The target was an F-box domain-containing protein from Asteroideae.

Target sequence: METQRHRRLDRINTLPENIIEHILTLMPIQDALRTSVLSKKWRYSWRSMPKLVFTDDMVKVTSSRHGWKELKKYKLVNAIFHVLLFHNGPTILEFDCSVGELQMVSECDQIIGYISRGNTVKELKFVSCDLYYKLPITFFSWQGLEDIHLTKCKFQPPLTFNGFSRLRSIVLDDVEVSAKILQAIFSNSPLLEEVFLDEDFGYLKVLYEVLVC

Starting minibinder sequence: DDRERFWLAFRNAMLRVLLDFYERLKKAGKAGDPDAARKLFKELEKELDRVRDEFPPRFPPPPPGPRIRVEIRVKIGDRVLDQDETFPLPPPPP

Backbone model:
């Protein structure tokens, strides 16, 4: 009885060593390298790290063989979901993915659907390198976002969309969005302080700054 | 609270003008028409002045308060047309 229950708890509580090492390689290493004394704490505390960064190069696959893209997608998506399932809830998420090359549209929809139901993420950066990725409907119901940075996406919300009520900053880099939708965001985001619209033919940057007395 | 609503109304009026002109400037950029773009920049300056006149100050200038900084750039071929301005927010009505 206790041995069986102990084995289940051991499997649940102990991530495979390769998964822990993989998670540690997902982080930008700059902040960690400033203090070597903190590196041991990170190994034991990764589930509480406030920022998670997911990029294509966190998974290495030998590319000379047929089917390498499917294998890379499988490993990448599994790693992302594994981290998200066992993490206590990050405040900052960044994604930088070759959505078209790896054919990850459905998987990105699922990832965004999963993280949008949480209540910890305040800052999202999503970079599609090679495809104008259409944001799923679940993205537009995500009310906790304070900072949004999107690159090469299609921002086409449903008719029920009325903005992000806590939004402070929106950066749209090469994003398909209508002026009517942008006006709706502006009207329904009283906390909005930064707007940056960047395209091949120009940019608009507006900083609204309130100096508190 | 009424002060914040007044400043938000000014912000929103400025943003509506900026977004409308940005869309028109992008069309001039895609068409490769720098003269049209220059005319639109001049019209933008007039419209921003009009919005500012609709929210006139009613008191001596306050201590440093809310402001709007606008940077807008349009690229037409190898030419770049830009505008960089900062607008202090008007004091709210009493």
């Amino acid at each position: 009885m206790e041995t069986q229950r102990h084995r289940r708890l051991d499997r649940i509580n102990t991530l495979p060593e390769n998964i822990i090492e993989h998670i540690l390689t997902l982080m930008p290493i700059q902040d960690a390298l400033r203090t070597s004394v903190l590196s041991k704490k990170w190994r034991y505390s990764w589930r509480s790290m406030p920022k998670l960064v997911f990029t294509d190069d966190m998974v290495k696959v030998t590319s000379s063989r047929h089917g390498w893209k499917e294998l890379k997608k499988y490993k990448l998506v599994n790693a992302i979901f594994h981290v998200l399932l066992f993490h206590n809830g990050p405040t900052i998420l960044e994604f930088d993915c070759s959505v078209g090359e790896l054919q990850m549209v459905s998987e990105c929809d699922q990832i965004i659907g999963y993280i949008s139901r949480g209540n910890t993420v305040k800052e999202l950066k999503f970079v599609s390198c090679d495809l104008y990725y259409k944001l799923p409907i679940t993205f537009f119901s995500w009310q906790g976002l304070e900072d949004i940075h999107l690159t090469k996406c299609k921002f086409q919300p449903p008719l029920t969309f009325n903005g992000f009520s806590r939004l402070r900053s929106i950066v749209l880099d090469d994003v398909e969005v209508s002026a009517k939708i942008l006006q709706a965001i502006f009207s329904n985001s009283p906390l909005l302080e930064e707007v940056f619209l960047d395209e091949d033919f120009g940019y608009l940057k507006v900083l609204y700054e309130v100096l508190v007395c | 609270d009424d002060r914040e609503r007044f400043w938000l109304a000014f912000r929103n009026a400025m943003l509506r003008v900026l977004l409308d002109f940005y869309e028109r400037l992008k069309k001039a950029g895609k068409a490769g028409d720098p003269d049209a773009a220059r005319k639109l920049f001049k019209e933008l300056e007039k419209e921003l002045d009009r919005v500012r006149d609709e929210f006139p100050p009613r008191f001596p200038p306050p201590p440093p308060g809310p402001r709007i900084r606008v940077e807008i750039r349009v690229k037409i071929g190898d030419r770049v047309l830009d505008q960089d301005e900062t607008f202090p927010l008007p004091p709210p009505p009493p």

All structures and outcomes described here were predicted computationally and have not been verified by experiment.

## Trial 1: L19F

In the starting design, the first parent, Leu19 of the binder's first helix lay against target Ala179, Leu182, Gln183 and Phe186. L19F scored about level with the parent and was not kept. The ring gave up target Gln183 and reached Val195, Leu197 and Leu204, suggesting that this hydrophobic patch accepted extra bulk without rewarding it.

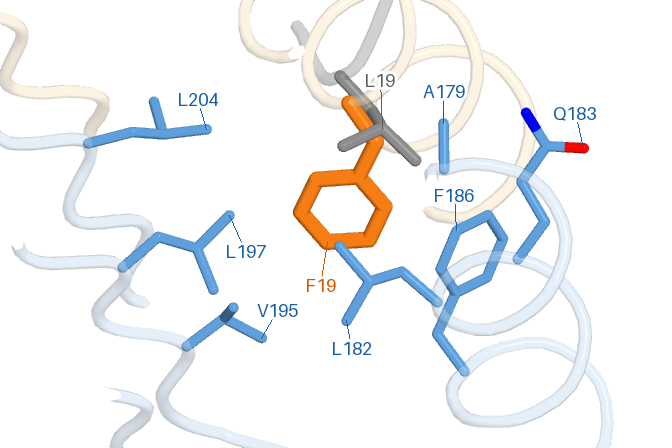
L19F with target Ala179, Leu182, Gln183, Phe186, Val195, Leu197 and Leu204, showing the old side chain in gray, the new in orange and target residues in blue. In every panel, a dashed line is a polar contact in that particular model; some don't hold up in repeat predictions, and the text doesn't count them.

## Trial 2: G29R

G29R replaced a helix glycine that had no stable target contact. Predicted affinity decreased, and the binder could not be placed reliably. A long, charged side chain may have been hard to accommodate near target Phe201.

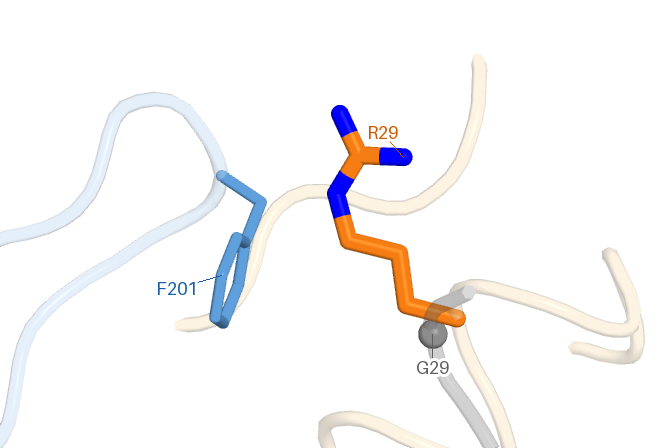
G29R beside target Phe201.

## Trial 3: L18V + Y22M

Binder Leu18 grazed target Leu204 and Val206, while binder Tyr22 contacted target Leu197, Gly202, Tyr203 and Leu204 and hydrogen-bonded to the Gly202 backbone. L18V + Y22M scored far below the parent, with no dependable binding geometry. Methionine lacks tyrosine's ring and hydroxyl, a plausible cause, although the replacements were not separated.

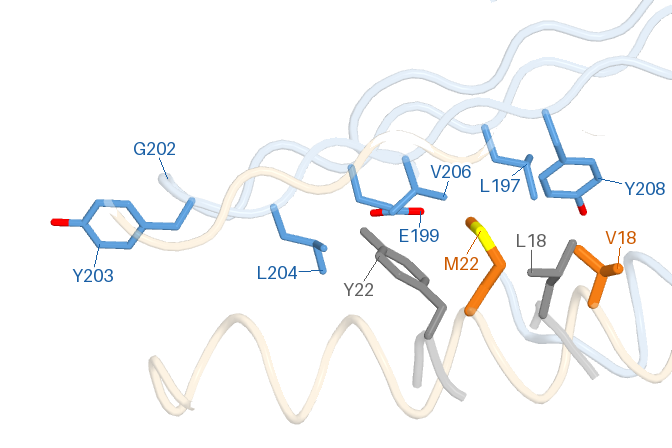
L18V + Y22M with target Leu197, Glu199, Gly202, Tyr203, Leu204, Val206 and Tyr208.

## Trial 4: R67H

Arg67, in the binder's first strand, met target Glu209 through packing, a backbone hydrogen bond and a salt bridge. R67H left predicted affinity essentially unchanged, and the parent was retained. Histidine kept the backbone bond, exchanged the salt bridge for a hydrogen bond and also touched target Leu211, so the positive charge appeared dispensable.

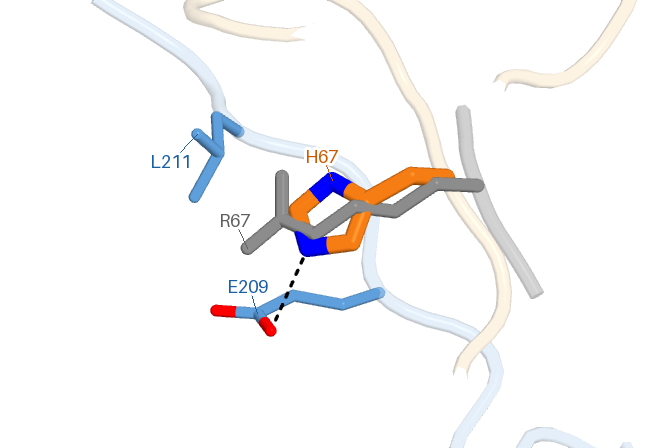
R67H with target Glu209 and Leu211.

## Trial 5: K26N + I68V

Lys26 of the binder helix formed a salt bridge with target Glu199, and Ile68 of the binder strand rested on target Tyr208. K26N + I68V underperformed the parent in silico, leaving the arrangement of the complex uncertain. Removal of the charge pair, reduced nonpolar bulk or both could have been responsible.

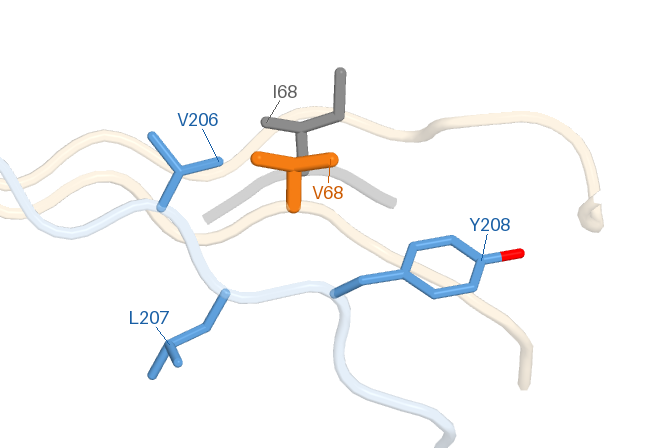
I68V with target Val206, Leu207 and Tyr208.

## Trial 6: Y22E + R67F

Binder Tyr22 sat against target Leu197 and Gly202 to Leu204, and binder Arg67 paired with target Glu209. Y22E + R67F scored below the parent and yielded no trustworthy placement. Since position 67 had tolerated histidine, the likelier cause was a glutamate among the target's leucines and near its acidic Glu199, though the phenylalanine could have contributed.

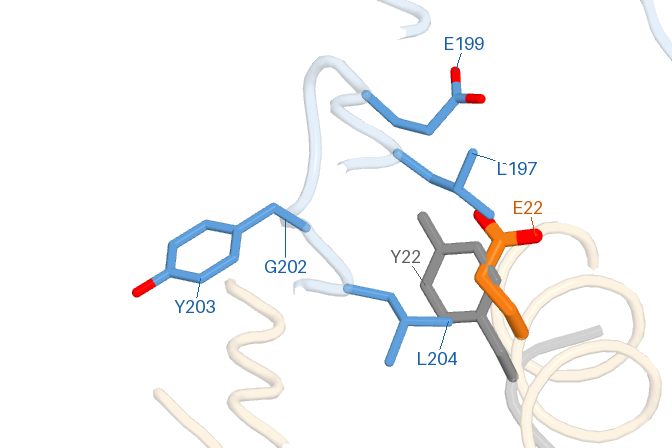
Y22E with target Leu197, Glu199, Gly202, Tyr203 and Leu204.

## Trial 7: A9E + R69S

Ala9 of the binder helix had no persistent target contact, and Arg69 of the strand shared a backbone hydrogen bond with target Leu207. With A9E + R69S, predicted affinity increased, and this variant became the parent. Binder Glu9 stayed off the interface, Ser69 preserved the backbone bond, and Tyr22 gained a hydrogen bond to the backbone of target Leu197. Contacts at the replaced positions did not explain the gain.

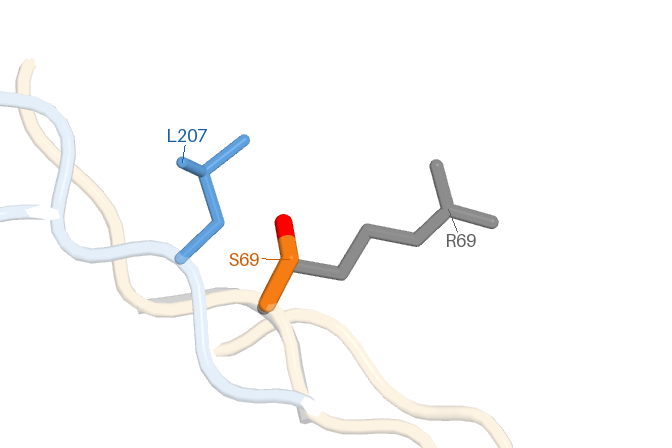
R69S beside target Leu207.

## Trial 8: L15Y + L19F

On the binder helix, Leu15 touched target Phe186 and Val206, and Leu19 touched target Ala179, Leu182, Gln183 and Phe186. L15Y + L19F scored below the parent. The new tyrosine added target Val195 and the phenylalanine added Leu197, but the salt bridge from binder Lys26 to target Glu199 was among the contacts lost. As L19F alone had been neutral, the tyrosine or the combined bulk of two rings probably disturbed the helix's fit.

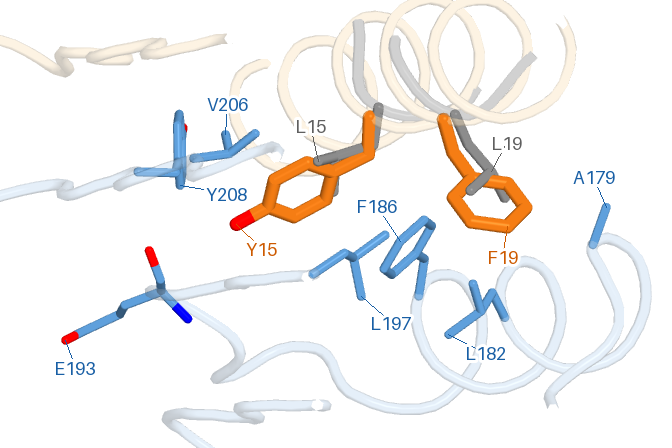
L15Y + L19F with target Ala179, Leu182, Phe186, Glu193, Leu197, Val206 and Tyr208.

## Trial 9: K30L + E71Y

Binder Lys30, on the helix, leaned on target Phe201; binder Glu71, on the strand, hydrogen-bonded to target Tyr203 and paired backbones with Lys205. K30L + E71Y lowered predicted affinity. The leucine still met target Phe201, but the tyrosine lost both bonds and lay against target Leu207. The binder shifted, and its Arg11 released the backbones of target Ser189 and Leu192. Disrupted strand pairing may have spread across the interface, although neither replacement was tested alone.

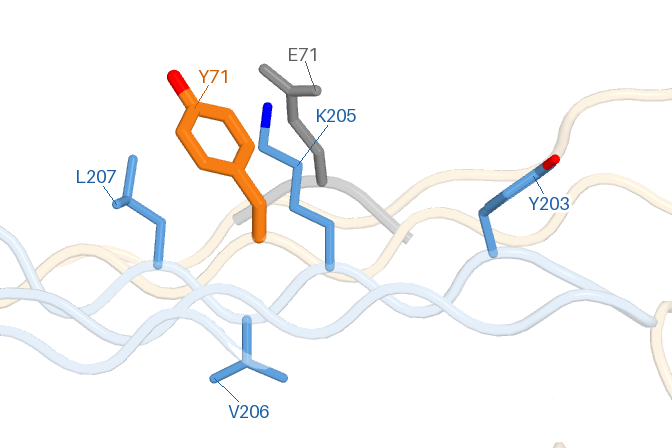
E71Y with target Tyr203, Lys205, Val206 and Leu207.

## Trial 10: I72E

Ile72 of the binder strand was in contact with target Leu204. I72E caused a large decrease in predicted affinity, and no reliable complex emerged. Burying a carboxylate against leucine would cost hydration without supplying a polar partner, which likely explained the loss.

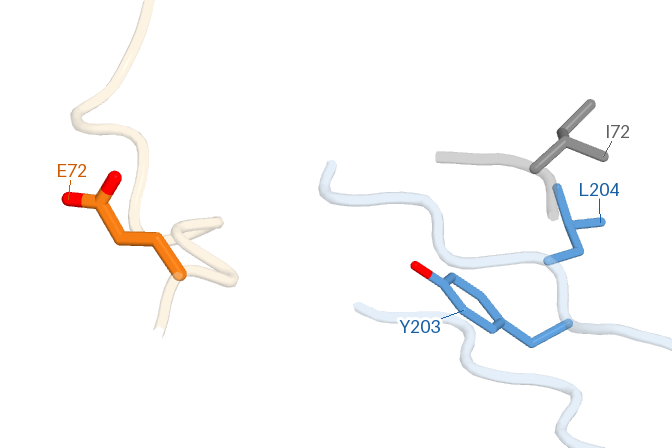
I72E superimposed on the parent's pose, with target Tyr203 and Leu204.

## Trial 11: G29A + R73V

Binder Gly29 had no lasting contact, while binder Arg73 lay against target Tyr203 and paired with its backbone. G29A + R73V outperformed the parent in silico and was carried forward. Valine kept both interactions, and target Phe201 now met binder Ala29 and Tyr22 instead of Lys30. Alanine favors helices and valine favors strands, so either replacement may have helped through local stability, in addition to the new packing.

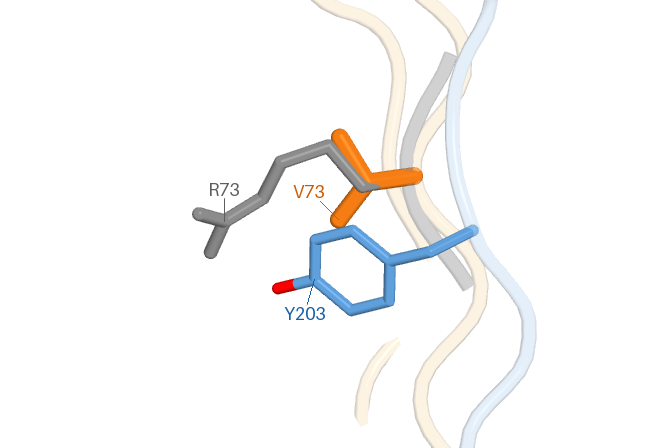
R73V beside target Tyr203.

## Trial 12: E71Q + I72V

Binder Glu71 was hydrogen-bonded to target Tyr203 and the Lys205 backbone, and binder Ile72 rested on target Leu204. E71Q + I72V scored far below the parent. Glutamine retained only the backbone bond, and valine scarcely reached target Tyr203 and Leu204. Together with I72E, this suggested that position 72 needed ample nonpolar bulk, although the lost side-chain bond at position 71 may also have mattered.

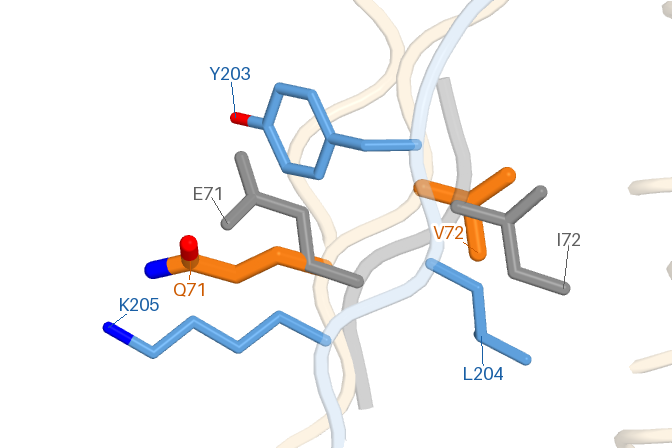
E71Q + I72V with target Tyr203, Leu204 and Lys205.

## Trial 13: L25Y + I68Y

Leu25 of the binder helix only brushed target Phe201, and binder Ile68 contacted target Val206. Predicted affinity fell sharply with L25Y + I68Y. Binder Tyr25 found no stable partner, while Tyr68 touched target Val206 and Tyr208. Binder Trp7, Leu18 and Tyr22 lost contact with target Val210, Leu204 and Phe201, respectively, so the added bulk may have unseated the helix.

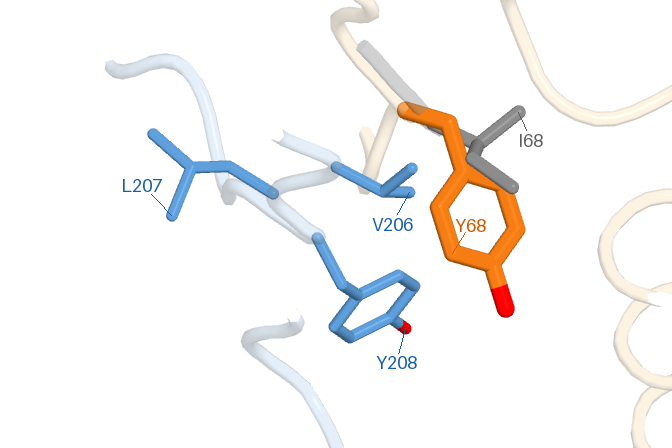
I68Y with target Val206, Leu207 and Tyr208.

## Trial 14: L25F

L25F altered the same binder leucine at the fringe of target Phe201. The variant scored on a par with the parent and was not adopted. Phenylalanine made equally marginal contact, suggesting that the previous loss arose from the hydroxyl at position 25 or from I68Y, rather than from a ring at 25 as such.

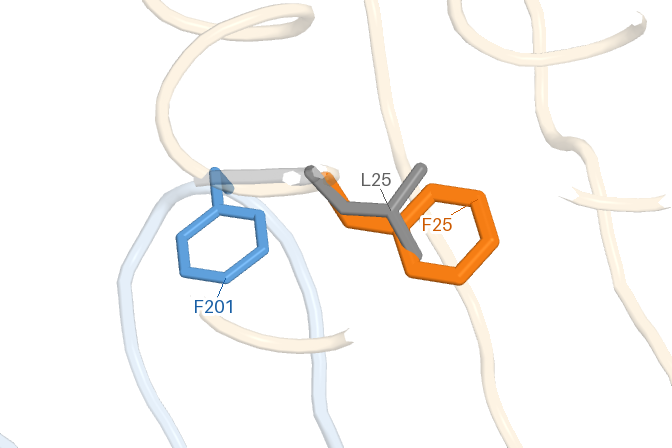
L25F beside target Phe201.

## Trial 15: L19Y + Y22H

Binder Leu19 contacted target Leu182, Gln183 and Phe186. Binder Tyr22 nestled among target Leu197, Phe201, Tyr203 and Leu204, hydrogen-bonding to the Leu197 and Gly202 backbones. L19Y + Y22H underperformed in silico by a wide margin, with no well-defined binding mode. Added polarity in the hydrophobic patch, histidine's shorter reach or both were plausible causes.

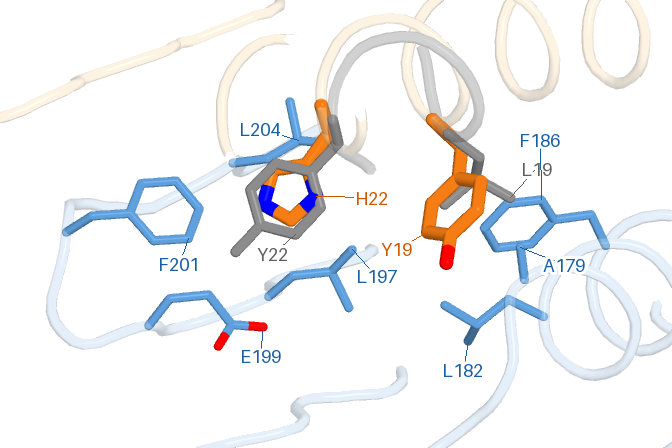
L19Y + Y22H with target Ala179, Leu182, Phe186, Leu197, Glu199, Phe201 and Leu204.

## Trial 16: L8E

Leu8, early in the binder helix, lay on target Pro190. L8E scored below the parent. Glutamate made no sustained contact, and binder Arg11 lost its hydrogen bonds to the backbones of target Phe186 and Ser189. Leucine against the nonpolar proline ring probably held this end of the helix in place, and new contacts along the strand did not compensate.

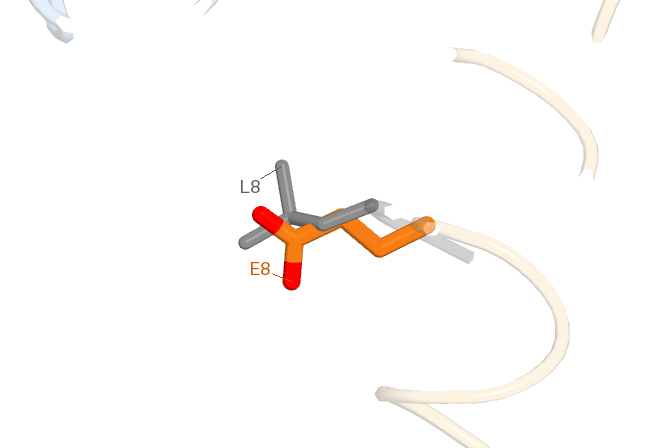
L8E, with the parent binder superimposed on the new pose and no target residue near enough to draw.

## Trial 17: A29V

Binder Ala29 presented its methyl group to target Phe201. A29V greatly decreased predicted affinity. Valine kept that contact, but binder Leu18, Tyr22 and Ile68 parted from target Leu204, Phe201 and Val206, respectively. Given the earlier loss with arginine, space here seemed limited, and valine's branching next to the backbone may have been especially awkward in a helix.

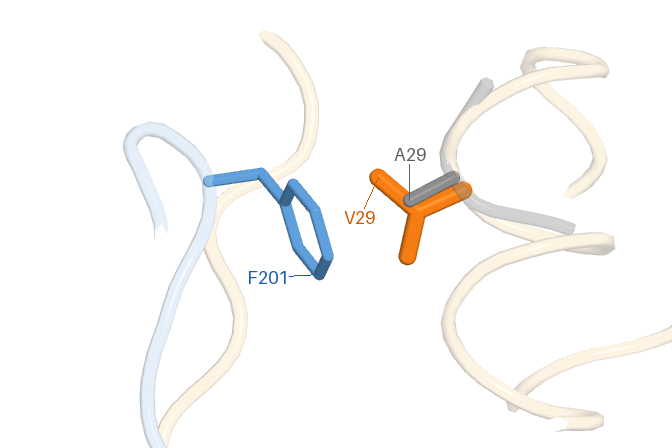
A29V beside target Phe201.

## Trial 18: L18A

Leu18 of the binder helix rested against target Leu204. L18A scored above the parent and was kept. Alanine only skimmed target Leu204 and Val206, but binder Tyr22 gained a hydrogen bond to target Glu199, and binder Arg67 and Val70 gained packing with target Glu209 and Val206, respectively. The smaller side chain may have let helix and strand settle more closely on the target, which would also point to Y22M as the main liability in trial 3.

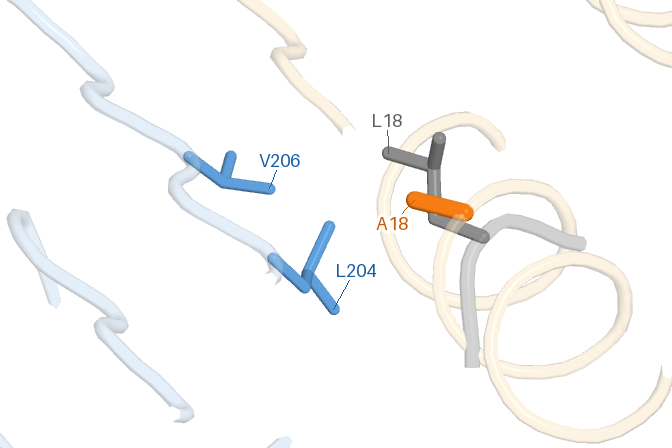
L18A with target Leu204 and Val206.

## Final design and target preferences

The best design came from trial 18, carried A9E + L18A + G29A + R69S + R73V, and scored far above the starting design, with a confidently predicted interface.

Final sequence: DDRERFWLEFRNAMLRVALDFYERLKKAAKAGDPDAARKLFKELEKELDRVRDEFPPRFPPPPPGPRISVEIVVKIGDRVLDQDETFPLPPPPP

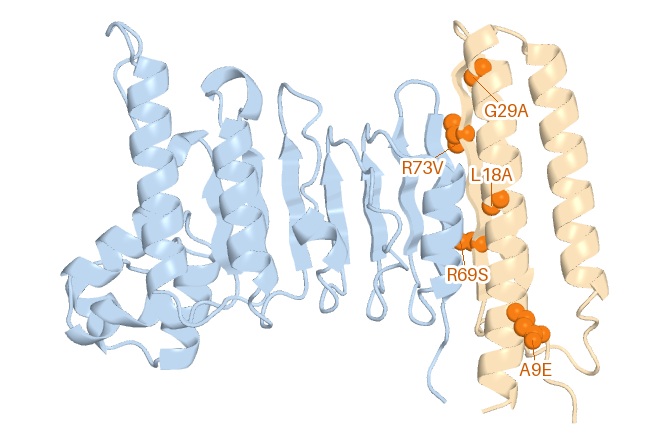
The final complex, with the target in pale blue, the binder in pale orange and side chains that differ from the start as orange spheres.

The predictions favored a binder helix covering the target's hydrophobic face, with Leu8 on target Pro190, and Leu15 and Leu19 around target Phe186. Binder Arg11 hydrogen-bonded to the target backbone between Phe186 and Leu192, and binder Lys26 formed a salt bridge with target Glu199. Binder Tyr22 combined aromatic packing with hydrogen bonds, and every variant lacking it scored lower, though each carried a second replacement. Alanine was preferred at binder position 18 and was compatible with the apparently tight space at 29.

The predictions also favored a binder strand pairing with the target backbone from Phe201 to Glu209. Binder positions 67, 69 and 73 kept this pairing without arginine, whereas Ile68, Glu71 and especially Ile72 were best left in place. The clearest changes to avoid were acidic residues at the nonpolar positions 8 and 72, and arginine or valine at 29. Paired replacements also argued, less directly, against tyrosine at binder positions 15, 19, 25, 68 and 71.